Antibody variants against a helix-turn-helix protein

The target was the helix-turn-helix type 11 domain-containing protein from Eggerthellaceae.

Target sequence: MVNHKPEMIRAEEVAERLGISRTSAYSVIKELNRELAEKGYMTVTGKVSKDYFEQRYFGWKEGIR

Starting antibody Fv, numbered sequentially along each chain: VH: EVQLVQSGAEVKKPGSSVKVSCKASGGSFRILEVSWVRQAPGQGLEWMGGIVPILGETNYAQKFQGRVTITADESTSTAYMELSSLRSEDTAVYYCARQDLSPLGSLLWSWGQGTLVTVSS VL: NFMLTQPHSVSESPGKTVTISCTRSSGSIRRNQVYWYQQRPGSAPTTVIYRGRYRPSGVPDRFSGSIDSSSNSASLTISGLKTEDEADYYCQSFDRSSDAYVFGGGTKLTVL

Predicted complex (target, then binder):
């Protein structure tokens, strides 16, 4: 366990952040957890690291949130 | 980019059913949502429902609950919308629209060409 | 549940700028939740703005999206108007209370 204070995000907030249905948000979380599992990380059904979600869907850019 | 090709125009009698197909070519079947949107002559866009195939989950607009059935066949990359108990006010162009939900996708809606369904006696 | 209200029509001269509003009736409008579609006569809609401000490939940078929290509205702004911009424009968001996607009523843009 290298580190980290995981802030997790769930389907309701994913749906609001992306402007998509709640059902679609569940599938987003499922895909992100699939990616993390392939990299050897432990995952929990129904939620995902908020930082990972931000990185993958928003691609942190200076001055853009 | 995904292309969506819908089945051809149909003429139906009141009380019957119609089933419109929407085949995707190119692209992945991983994480996506297919929605059905109709447009009556001279009117705006009206969402009917959708399906997220990987979850097997559907979602229907309240107005169409009980009359619409949306399905998908992942082996053929095809979604279907069936509307029953047709009335003349169901005359419209029916569009399918696909949203790629993957992280590499843009969350864009890609639209099929539309299928005209005419309900007349 | 909420409605999205758009002006029925707008018009403006070539080379000028037009703004099409999309007002949400209840609950706060959020930029990432607003999508804009262009529909030319006889054609399927196409996306011109997604998540409130992003343009798909091929959509010129004279198309932009914004929100105004005080009026609870989103706007599509088209600068340098061209005759090919004549179309119907729809805004769209997801309504969690009715579990449905909601389209605005549409705005007919005429370029005079």

Every structure and outcome here was computed, and nothing was measured in a lab.

The first round made the light-chain edit Y101R in CDR-L3, which was predicted to be tolerated. The tyrosine had rested against target S21 and hydrogen-bonded to its backbone, whereas arginine only grazed it. The pose shifted, and new contacts from heavy-chain I31 to target S27 and V28 may have compensated. The starting design remained the baseline.

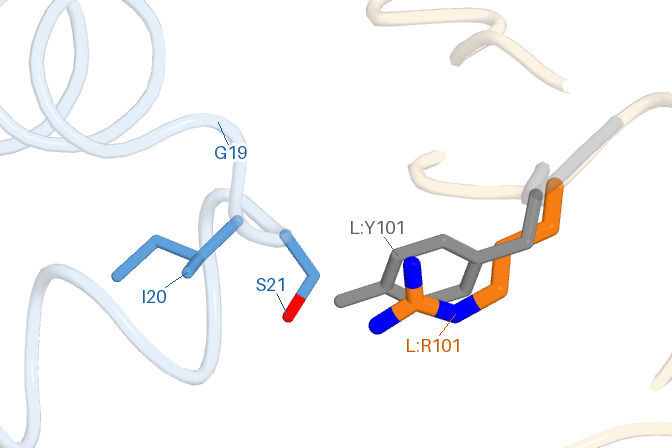
Light-chain Y101R, with the old side chain in gray, the new one in orange, and target G19, I20 and S21 in blue. Each close-up shows one of several predicted models, with close polar atoms joined by dashes; the description keeps to bonds found in a majority of the models.

Heavy-chain L104P, in CDR-H3, left predicted binding about the same. Leucine had no consistent partner on the target and proline only brushed target R56, so there was probably little to lose. The edit was not kept.

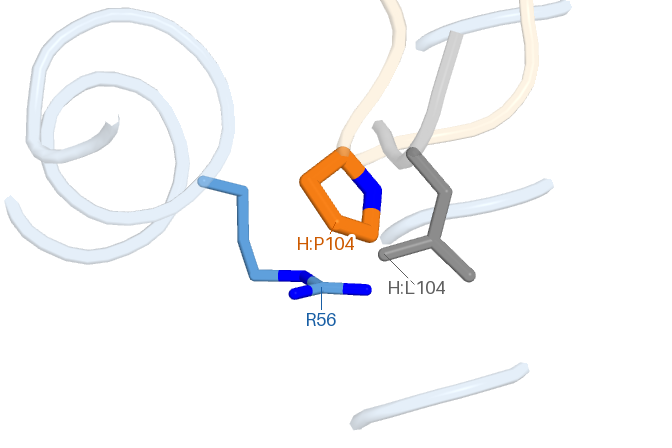
Heavy-chain L104P beside target R56.

In CDR-H1, heavy-chain I31V was predicted to be tolerated. Valine, one carbon smaller, preserved the contact with target E31 and added one with S27, while light-chain Y101 lost its hydrogen bond to the target. The baseline did not change.

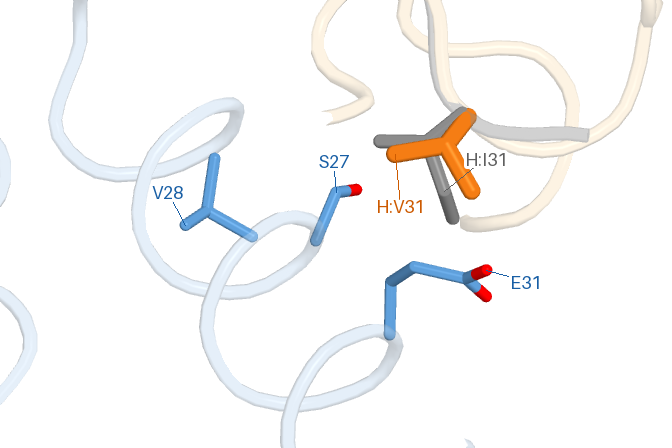
Heavy-chain I31V with target S27, V28 and E31.

Next came heavy-chain P103E in CDR-H3, which was predicted to weaken binding. Proline had lain against target R56 and Y57, but the variant could not be placed reliably. A charged side chain may have suited that surface poorly despite the nearby arginine, and proline stayed.

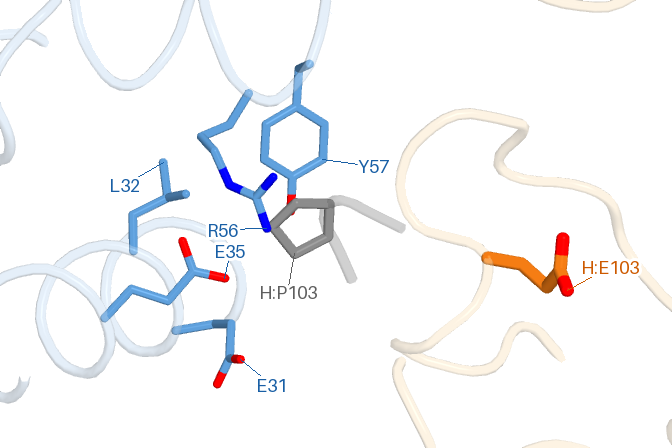
Heavy-chain P103E, laid onto the earlier design's pose, with target E31, E35, R56 and Y57.

Heavy-chain V52L, in CDR-H2, was predicted to be damaging and was dropped. Valine had fitted against T23 and S24 on a target helix. Perhaps the longer leucine lacked room, although the variant's pose was too uncertain to say.

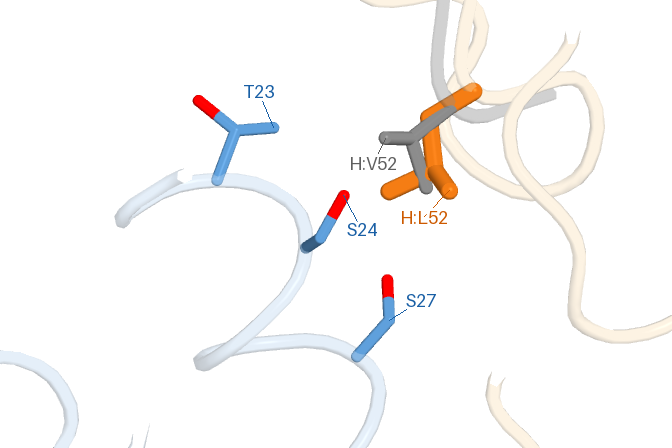
Heavy-chain V52L near target T23, S24 and S27.

In the same loop, heavy-chain L55R was predicted to weaken binding. Leucine had covered target T23, Y26 and S27, and no dependable pose emerged with arginine. That helix face plausibly preferred a compact nonpolar partner to a long charged one, and the baseline kept leucine.

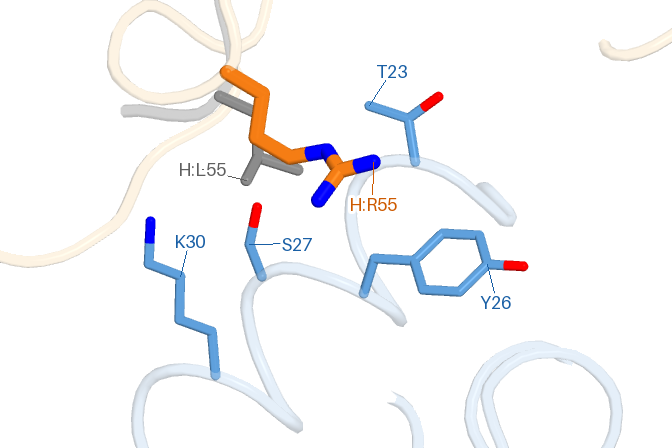
Heavy-chain L55R with target T23, Y26, S27 and K30.

Light-chain F94V, in CDR-L3, was predicted to strengthen binding. Valine touched target I20 and S21, just as phenylalanine had. Nearby, light-chain Y35 gained contact with target G19, and light-chain R96 traded its salt bridge to target E16 for packing and a backbone hydrogen bond at A15. Removing the bulky ring may have let these neighbours settle. This variant became the baseline.

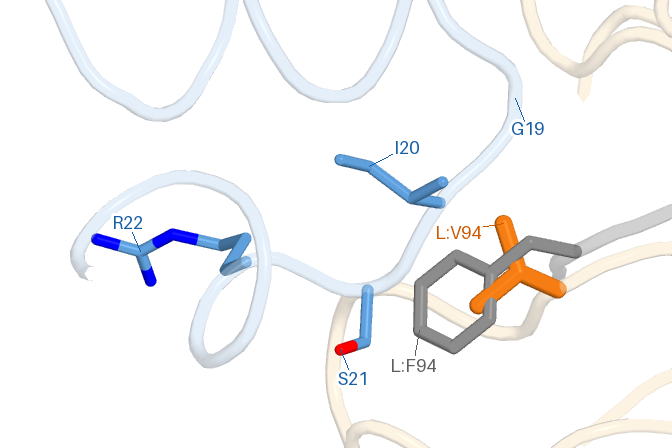
Light-chain F94V beside target G19, I20, S21 and R22.

The prediction for heavy-chain L101Y, in CDR-H3, was weaker binding. Leucine had nestled against target I20 and S24, with a backbone hydrogen bond to Y57. Tyrosine simply leaned on target Y57, which heavy-chain P103 no longer reached. The ring was probably too large for leucine's place, and the edit was discarded.

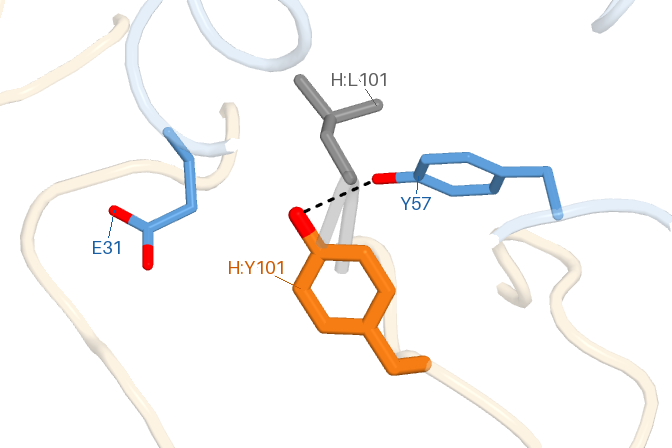
Heavy-chain L101Y with target E31 and Y57, the old binder laid onto the new pose.

Light-chain R51V, in CDR-L2, was predicted to be advantageous. Both side chains met target L18, but valine offered that leucine a wholly nonpolar partner, a likely better match than charged arginine. Light-chain Y54 also came into contact with target F58. The edit joined F94V in the baseline.

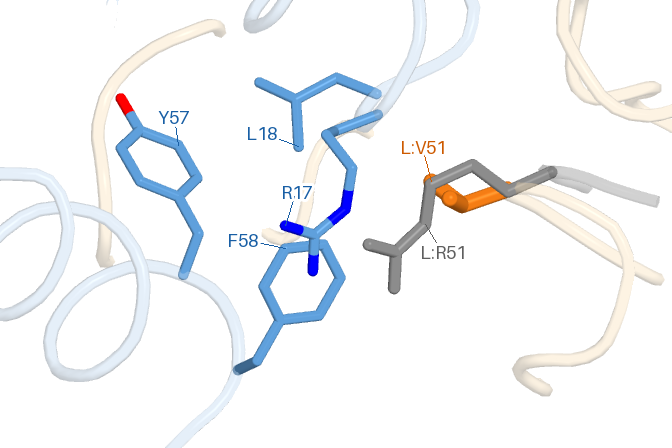
Light-chain R51V among target R17, L18, Y57 and F58.

The following round tried heavy-chain S102T in CDR-H3, and binding was predicted to weaken. Serine had only skimmed target Y57, threonine made no lasting contact, and heavy-chain I31 lost touch with target S27. These small changes did not clearly explain the result. Serine was retained.

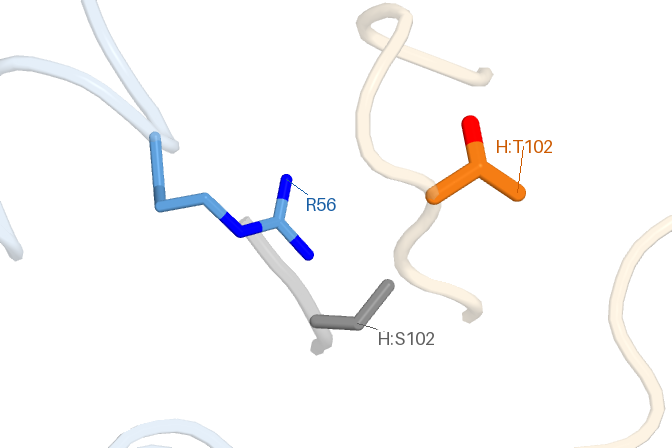
Heavy-chain S102T near target R56, the old binder laid onto the new pose.

Heavy-chain E57T, in CDR-H2, was predicted to be neutral. Threonine sat against target T23 as glutamate had, suggesting that this contact did not need a negative charge. The baseline stood.

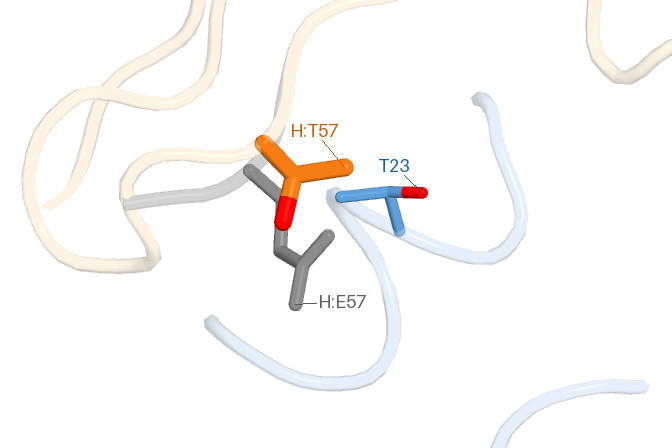
Heavy-chain E57T beside target T23.

Back in CDR-H3, heavy-chain S106Y was predicted to be damaging and was set aside. Neither residue engaged the target steadily, so the contacts offered no explanation.

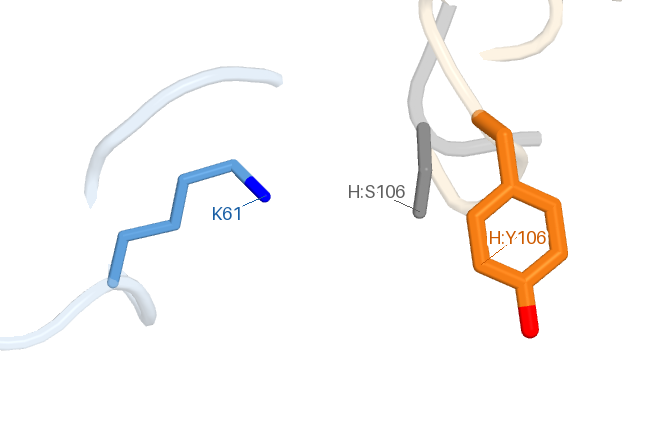
Heavy-chain S106Y with target K61.

Light-chain Y35G, in CDR-L1, was predicted to weaken binding severely. Tyrosine had hydrogen-bonded to the backbone of target L18 and pressed against G19, where the lack of a side chain allows a close approach. Glycine had nothing to reach across with and lost both contacts. The baseline kept tyrosine.

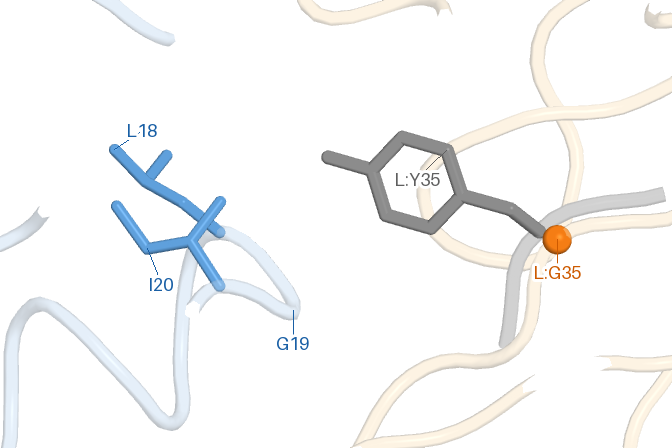
Light-chain Y35G with target L18, G19 and I20.

At the same position, light-chain Y35L was predicted to be damaging. Leucine made only glancing contact with target G19 and lacked a hydroxyl for the bond to L18, while light-chain R96 lost its bonds to the target backbone at A15 and I20. Together, the two edits suggested that nonpolar bulk only partly replaced tyrosine's reach and hydrogen bonding. Tyrosine stayed again.

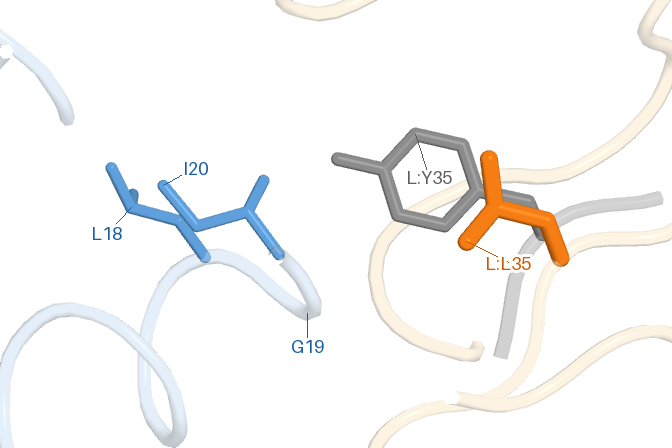
Light-chain Y35L beside target L18, G19 and I20.

Light-chain Y101R was then tried on the baseline carrying F94V and R51V, where it was predicted to be highly damaging. Tyrosine had lain across target I20 and S21 and bonded to the S21 backbone, while the arginine variant had no trustworthy pose and was rejected. The shift that accommodated this edit in the first round may no longer have been available, a reminder that tolerance can depend on the surrounding sequence.

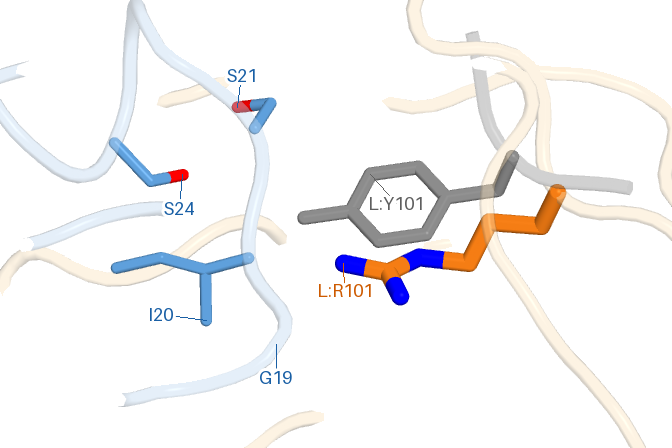
Light-chain Y101R with target G19, I20, S21 and S24.

Heavy-chain P103F, in CDR-H3, was predicted to strengthen binding and entered the baseline. Phenylalanine kept proline's contact with target R56 but not with Y57. Among other shifts, heavy-chain S102 gained a backbone hydrogen bond to target R56, and heavy-chain E33 bonded to target S21. Aromatic rings can lie favorably against arginine, so this result and the earlier glutamate suggested that packing mattered more here than opposite charge.

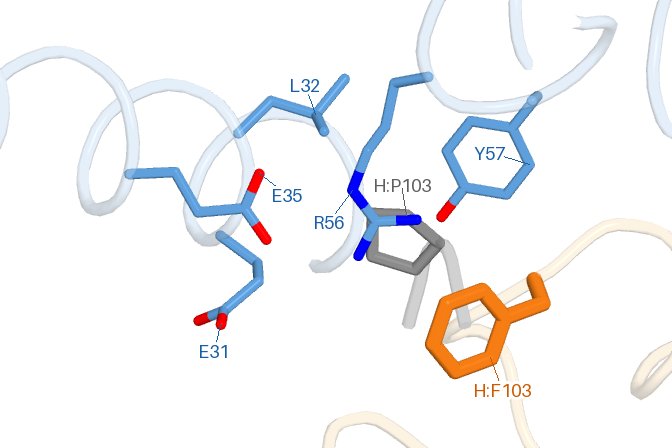
Heavy-chain P103F with target E31, L32, E35, R56 and Y57.

The best design overall combined light-chain F94V and R51V with heavy-chain P103F. It was predicted to bind far better than the start, with moderate confidence in its modelled interface.

Final sequence: VH: EVQLVQSGAEVKKPGSSVKVSCKASGGSFRILEVSWVRQAPGQGLEWMGGIVPILGETNYAQKFQGRVTITADESTSTAYMELSSLRSEDTAVYYCARQDLSFLGSLLWSWGQGTLVTVSS VL: NFMLTQPHSVSESPGKTVTISCTRSSGSIRRNQVYWYQQRPGSAPTTVIYVGRYRPSGVPDRFSGSIDSSSNSASLTISGLKTEDEADYYCQSVDRSSDAYVFGGGTKLTVL

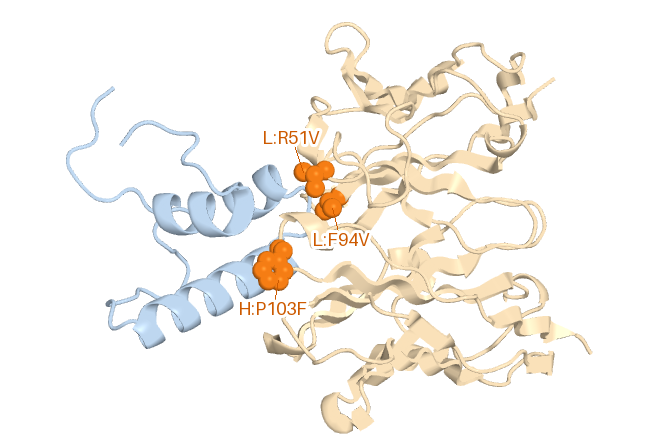
The whole final complex, with the target in pale blue, the binder in pale orange and side chains that differ from the start as orange spheres.

Along the target stretch from L18 to S21, the predictions favored tyrosines at light-chain 35 and 101 to hydrogen-bond with the backbone, and small nonpolar side chains at light-chain 51 and 94. On the adjoining target helix, they favored modest aliphatic residues, namely heavy-chain V52, L55 and L101, with heavy-chain E33 supplying hydrogen bonds. Against target R56, the preferred partner was an aromatic ring at heavy-chain 103. Heavy-chain 31, 57 and 104 each accepted the one alternative tried.

The predictions disfavored glutamate at heavy-chain 103, arginine at heavy-chain 55, and the larger side chains tried at heavy-chain 52, 101, 102 and 106. Above all, they argued against stripping the side chain from light-chain Y35 or, once both light-chain valines were in place, exchanging light-chain Y101 for arginine.